Interviewer: What surface of the target does this binder cover?

Designer: The target is a bacterial alpha-ribazole phosphatase. The 67-residue minibinder lies across a patch of helices and loops, where aromatic and other nonpolar side chains mix with polar and charged ones. All structures and binding effects here are computed, not measured, and may be mistaken.

Interviewer: The target sequence is: MDIYIVRHTTPHIDKGICYGQSDLELISSYPEEFQVILDTIPKGDYHIISSPLQRCSAFAKAYKSPITYDNRLLELNFGDWELMPWNDIPQKDIEPWMNDFVNVRVPNGESYIDLTTRVYSFFEELIQSELAQPVIIVTHAGPIRSLLAKLLKIPLEKSFRIKIQYGDVIHLKKEDNDIKVITKIPIS

The starting binder is: QDEDDREPLTPEEAERLKKAFAKEFPSLVKQVEMAMAEEEFLRIAGDAENAEELFNALKRYMSRFFQ

Here is the predicted structure of the unmutated complex.
């Protein structure tokens, strides 16, 4: 059974602004980015699961299938830092997080381990289910990196070495109890 | 007015910057060594001249991990 995981396309936001769960629009050229993804994934009938944020759901709506929305697929909650320029976040507030971004929570937000816990919960539930058709998952960079870290046995502290671009498609293949990462993943 | 054409750090400059950074931010050094390759770190450092400038460059770069 085939699983395709899509990172959303380019959001409409100025460079250097912090965002995770803020509900951003896509840039006006999004139809071109969608077409590249649509051409990459084989034609067929898919079970579609998406983050509820519009930068993910807009692509998910390109399929004729019903969409299951799942909050476990949301990007990191950046809490108090949402929509702030990164340069405006005081050093004393961000330094503890930068020293240990796996375990330290953003103020009123999430840690990377919080995100990882909900993404792994989603994925374990998915692979234990009896699905009759292949799956497309539309989500964000954080969830994709955390999942690839699990599948490739990379410590979370090293998972940022995994390179994922806007609109990338990760192909997984489930055979019995095994999950194989078919896509060649750039790791620095 | 703006010197955006700064040259990449020499090996000596990079070593001095890393030493200053490790003194000022010892826990962050360990995190950076796990999170990125040396070549990527040097690219992010760019024309940083001290530990504070490097910290700010890393702060801006880390946004890419969760978007």
């Amino acid at each position: 059974m085939d699983i395709y995981i899509v990172r959303h396309t380019t959001p409409h936001i100025d460079k250097g602004i912090c965002y995770g769960q803020s509900d951003l629009e896509l840039i006006s050229s999004y139809p071109e980015e969608f077409q590249v993804i649509l051409d990459t994934i084989p034609k067929g009938d898919y079970h579609i699961i998406s983050s509820p944020l519009q930068r993910c759901s807009a692509f998910a709506k390109a399929y004729k299938s019903p969409i299951t929305y799942d909050n476990r697929l949301l990007e990191l909650n950046f809490g108090d830092w949402e929509l702030m320029p990164w340069n405006d976040i005081p050093q004393k507030d961000i330094e503890p997080w930068m020293n240990d971004f796996v375990n330290v929570r953003v103020p009123n937000g999430e840690s990377y381990i919080d995100l990882t816990t909900r993404v792994y919960s989603f994925f374990e539930e998915l692979i234990q289910s009896e699905l009759a058709q292949p799956v497309i998952i539309v989500t964000h960079a954080g969830p994709i990196r955390s999942l690839l870290a699990k599948l490739l046995k990379i410590p979370l502290e090293k998972s940022f070495r995994i390179k994922i671009q806007y609109g990338d498609v990760i192909h997984l293949k489930k055979e019995d109890n095994d999950i194989k990462v078919i896509t060649k993943i750039p790791i620095s | 007015q703006d010197e955006d054409d700064r040259e990449p750090l020499t090996p000596e400059e990079a070593e001095r910057l890393k030493k200053a950074f490790a003194k000022e931010f010892p826990s962050l050094v360990k995190q950076v060594e796990m999170a990125m390759a040396e070549e990527e770190f040097l690219r992010i450092a760019g024309d940083a001249e001290n530990a504070e400038e490097l910290f700010n460059a890393l702060k801006r770069y880390m946004s890419r991990f969760f978007q």

That is our first template, meaning the best design so far, from which each candidate is made. How does the mutation E7I look for binding?

Designer: Unremarkable, with predicted binding essentially unchanged. Neither glutamate nor isoleucine at this binder loop position makes lasting contact with the target, so the template stays.

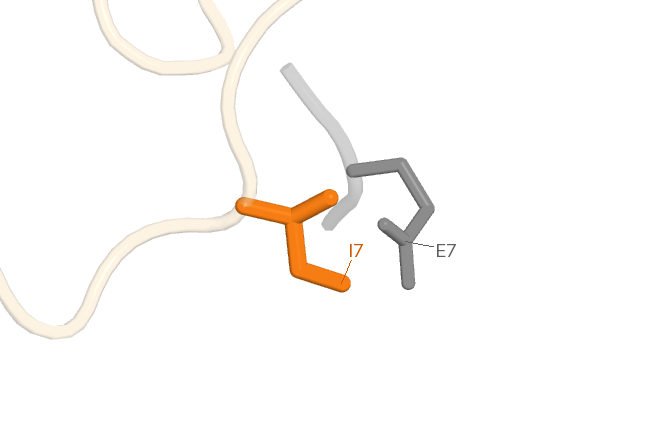
E7I, with the old side chain gray and the new one orange; target residues, blue in close-ups, are too distant to appear here. These views use one predicted model apiece and draw its polar contacts as dashes; the discussion ignores those that don't recur across predictions.

Interviewer: Weaker or stronger: the binder with L28F?

Designer: Weaker, in the prediction. Either loop residue rests against target M98 and hydrogen-bonds through its backbone to target N99. Elsewhere, binder M62 loses target W97, and binder K59 its bond to the backbone of target I89. The larger ring may unsettle neighbouring contacts.

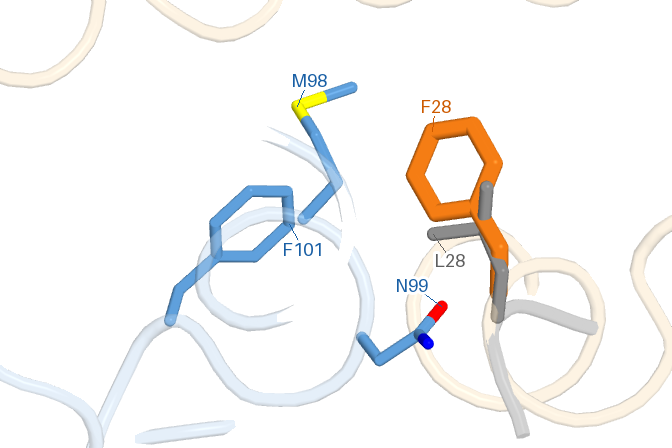
L28F beside target M98, N99 and F101.

Interviewer: Does M34Q cost us anything in binding to the target?

Designer: No cost; predicted binding holds, though without a gain the template stays. In helix 2, glutamine meets target E157 and K158 as methionine does, and keeps the backbone hydrogen bond to target R161.

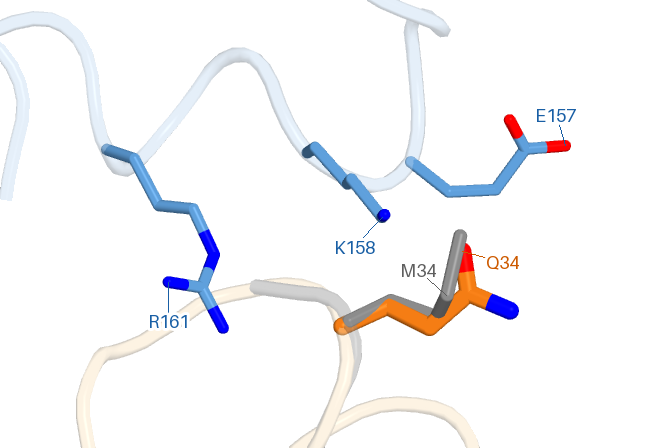
M34Q with target E157, K158 and R161.

Interviewer: With A35Q, is binding tightened or loosened?

Designer: Loosened, by the look of the model. This helix 2 alanine only grazes target F101, E157, F160 and R161. Glutamine settles against F101, but binder S27 loses contact with target N99. Perhaps the longer side chain fits only by shifting its surroundings.

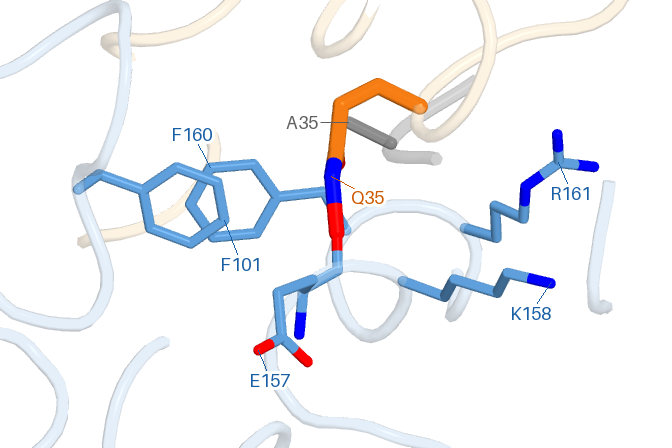
A35Q among target F101, E157, F160 and R161.

Interviewer: Does the Q67E candidate lose or gain affinity relative to the template?

Designer: Neither gain nor loss is predicted. The binder's terminal residue keeps its backbone hydrogen bonds to target R7, E75 and A141, and still lies against Y19. Glutamate adds a bond to target Y166 without evident benefit, so glutamine stays.

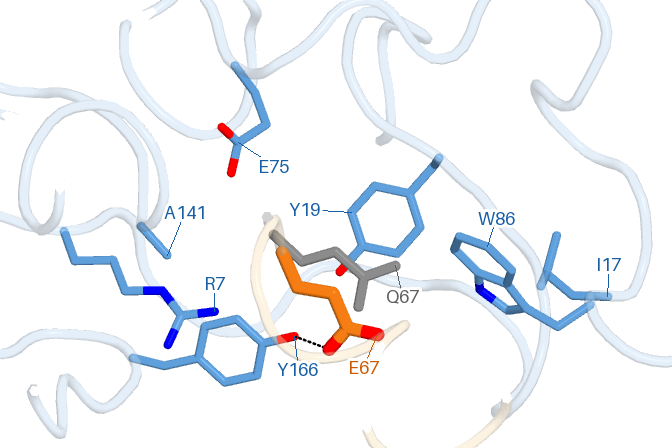
Q67E with target R7, Y19, E75, A141 and Y166.

Interviewer: How does F65Q look for binding?

Designer: Promising: predicted binding improves, and this becomes the template. In helix 4, both residues touch target F160 and hydrogen-bond through the backbone to target R145. Glutamine adds a side-chain bond to that arginine, which a phenyl ring cannot offer and which plausibly explains the gain. Binder M62 also trades target F101 for F160.

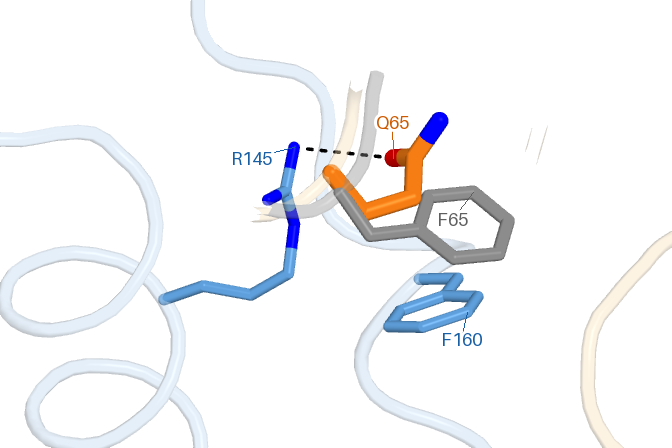
F65Q beside target R145 and F160.

Interviewer: Weaker or stronger: the binder with F55W?

Designer: Much weaker, as modelled. The helix 4 phenylalanine nestles against target Q91, I94, E95 and M98. Tryptophan loses I94, while binder F25 parts from target E95 and binder L28 loses its bond to target N99. The double ring seems too bulky for this spot.

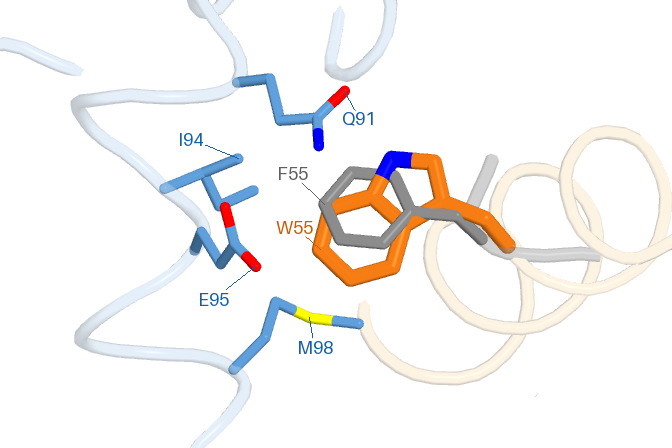
F55W with target Q91, I94, E95 and M98.

Interviewer: Does M36Y cost us anything in binding?

Designer: Yes, a loss is predicted. Methionine in helix 2 makes a backbone hydrogen bond to target R161, whereas tyrosine just leans on that residue. Binder F25 also comes away from target Q91 and E95. Either change could contribute.

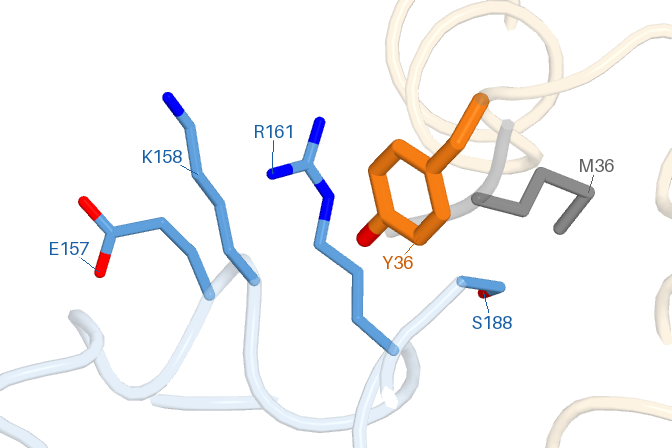
M36Y near target E157, K158, R161 and S188.

Interviewer: With D4Q, is binding tightened or loosened?

Designer: Seemingly neither, in the prediction. This loop position has no persistent target partner with or without its negative charge, and the template keeps aspartate.

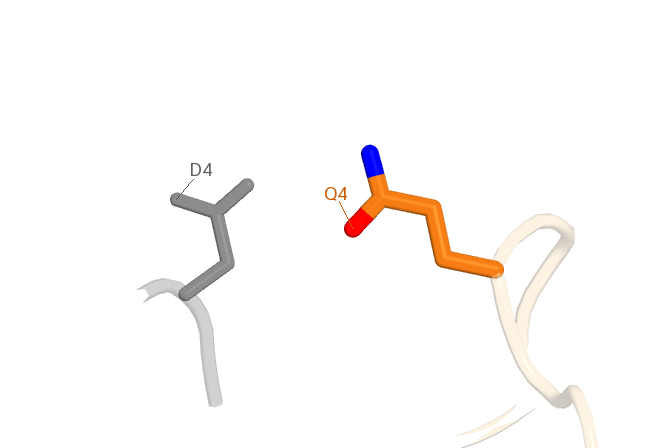
D4Q, with the old binder laid onto the new pose and no target residue near enough to draw.

Interviewer: Could you tell me whether F55Q loses or gains affinity?

Designer: It loses a great deal of predicted affinity. Glutamine hydrogen-bonds to target Q91 but gives up the ring's contacts with I94, E95 and M98. A polar bond apparently cannot replace that nonpolar fit.

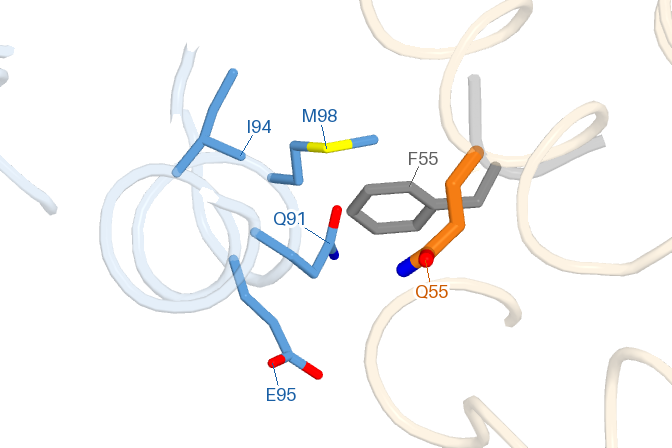
F55Q facing target Q91, I94, E95 and M98.

Interviewer: How does S63G look for binding?

Designer: Promising: computed binding improves, so glycine joins the template. Serine in helix 4 touches and hydrogen-bonds to target W86, while glycine merely brushes F78, W86 and W97. Binder Q67 now bonds to target W86 and the Y19 backbone, giving up A141, and binder R60 bonds to target N87. Glycine usually destabilizes a helix, but here removing a side chain may let its neighbours settle better.

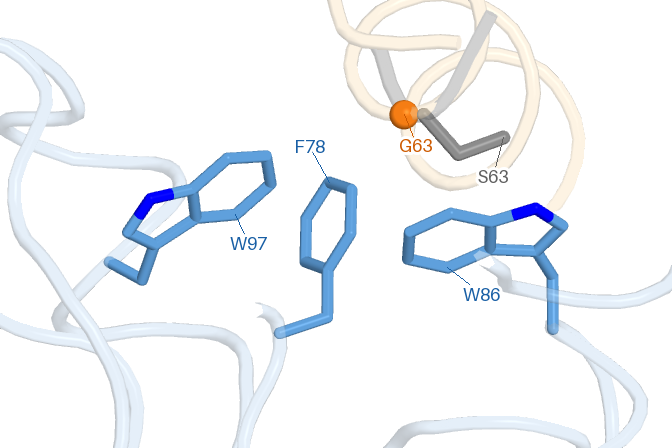
S63G beside target F78, W86 and W97.

Interviewer: Weaker or stronger: the binder with F55D?

Designer: Far weaker, by prediction. Like glutamine, aspartate bonds to target Q91 and abandons the ring's other contacts. Placing a charge near the nonpolar I94 and M98 and the acidic E95 of the target is probably unfavorable too.

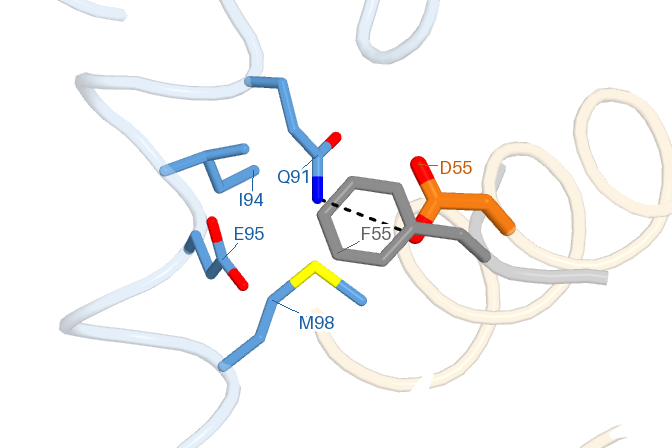
F55D with target Q91, I94, E95 and M98.

Interviewer: Does Q67A cost us anything in binding?

Designer: No cost; modelled binding holds, and the template stays. Alanine loses the side-chain bonds to target Y19 and W86, yet still touches Y19, keeps its backbone bonds to R7 and E75, and regains the one to A141. The backbone seems to do much of the work here.

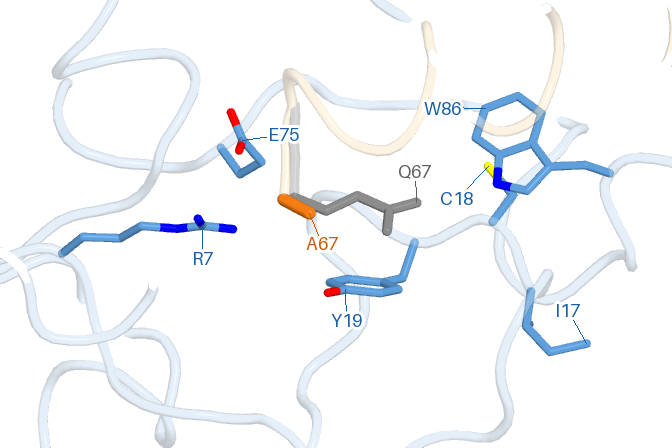
Q67A among target R7, Y19, E75 and W86.

Interviewer: With Q67Y, is binding tightened or loosened?

Designer: Neither, by the look of the prediction. Tyrosine retains the bonds to target R7, E75 and W86, and bonds to the backbones of I17 and A141 instead of Y19. The exchange appears even, so glutamine remains.

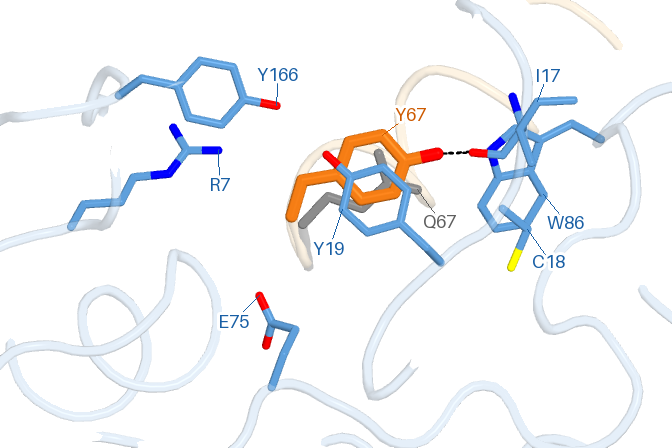
Q67Y with target R7, I17, Y19, E75 and W86.

Interviewer: Does the E38D candidate lose or gain affinity against the template?

Designer: It gains predicted affinity and is carried forward. Glutamate in this binder loop has no stable partner, while aspartate forms a salt bridge with target K163 and a hydrogen bond to target S188. The shorter side chain probably places the same charge better. Contacts shift elsewhere too, with binder S27 bonding to target E95.

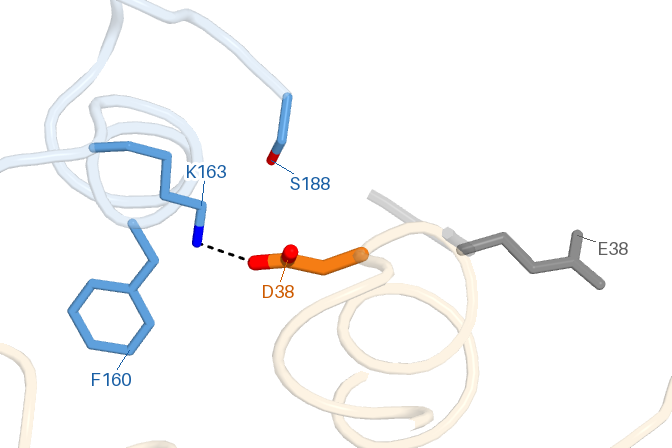
E38D near target F160, K163 and S188, with the old binder laid onto the new pose.

Interviewer: How does G63S look for binding?

Designer: Poor; predicted binding deteriorates. Restored serine presses on target W86, which glycine only skims. Binder R60 loses its contact with that tryptophan, and binder K59 its bonds to the backbones of target N87 and I89. That supports the idea that helix 4 sits better with no side chain here.

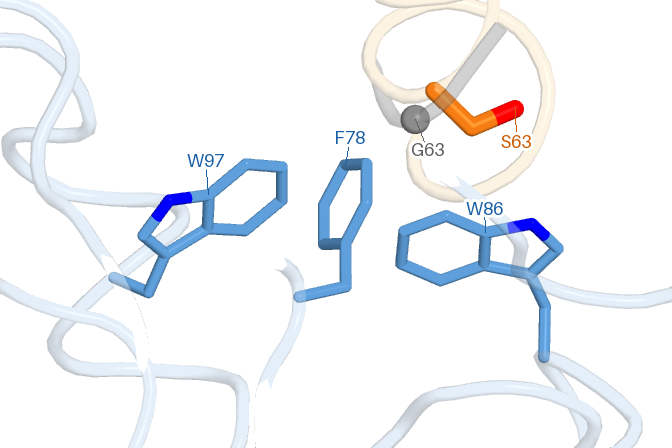
G63S with target F78, W86 and W97.

Interviewer: Weaker or stronger: the binder with Q67F?

Designer: Weaker, as computed. Phenylalanine keeps the backbone bonds and lies against target C18, Y19 and W86, but makes no side-chain hydrogen bonds. Since alanine lacks those too and tyrosine is tolerated, the trouble may be bulk without a polar group. The template has also changed since those candidates, and binder D38 loses its bond to target S188, so the cause is uncertain.

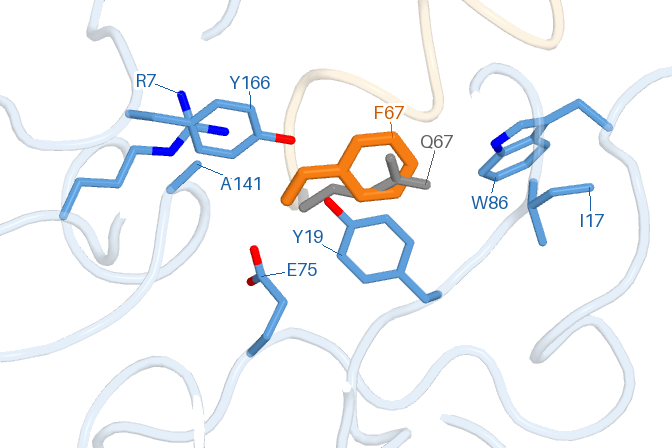
Q67F among target R7, Y19, E75, W86 and A141.

Interviewer: Does E40H cost us anything in binding?

Designer: No cost is expected, nor any gain, so glutamate stays. Histidine in helix 3 gives up the salt bridge to target K163 and finds no regular partner. A new bridge between binder D4 and target K15 may compensate, or binder D38 may suffice for K163.

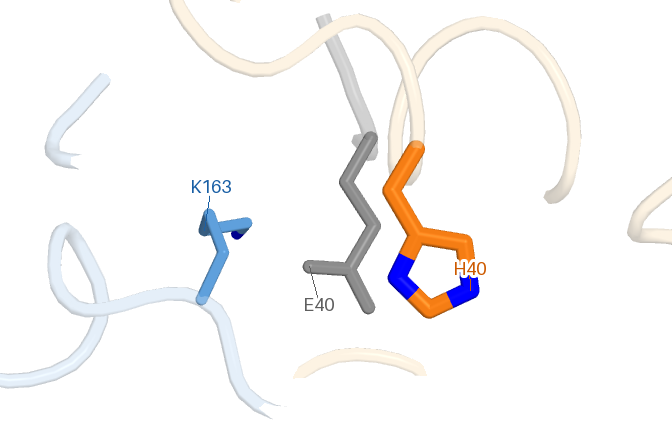
E40H beside target K163.

Interviewer: Which design comes out best overall?

Designer: The one carrying F65Q, S63G and E38D. It is predicted to bind far better than the start, and its interface is modelled with confidence.

Its sequence is: QDEDDREPLTPEEAERLKKAFAKEFPSLVKQVEMAMADEEFLRIAGDAENAEELFNALKRYMGRQFQ

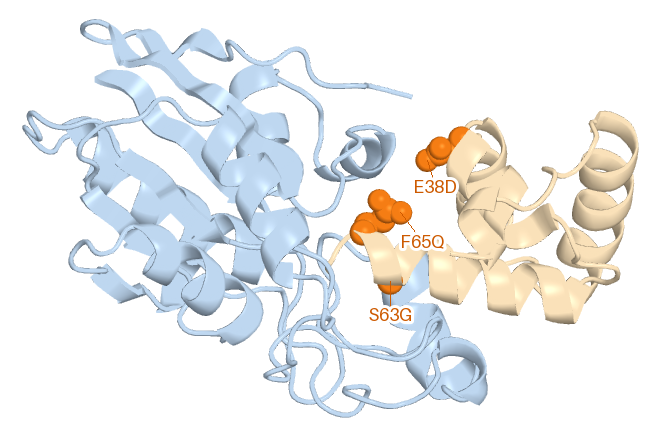
The whole final complex, with the target pale blue, the binder pale orange and side chains that differ from the start as orange spheres.

Interviewer: So what does this target want from a binder?

Designer: The predictions favor an interface built around the binder's helix 4 and tail. Position 55 wants phenylalanine, facing target Q91 and M98; tryptophan, glutamine and aspartate all fare far worse. Binder K59, M62 and F66 also engage the target broadly, around W86, W97, M98 and F160, though no mutation tests them.

Around that core, the predictions favor glycine at 63 beside target W86, glutamine at 65 to hydrogen-bond with target R145, and the short acid aspartate at 38 for target K163 and S188. Position 67 seems anchored by its backbone and accepts a small side chain or one with a polar group, while 4, 7, 34 and 40 tolerate the changes tried. Avoid phenylalanine at 67 and added bulk at 28, 35 and 36, where the larger replacements all weaken predicted binding.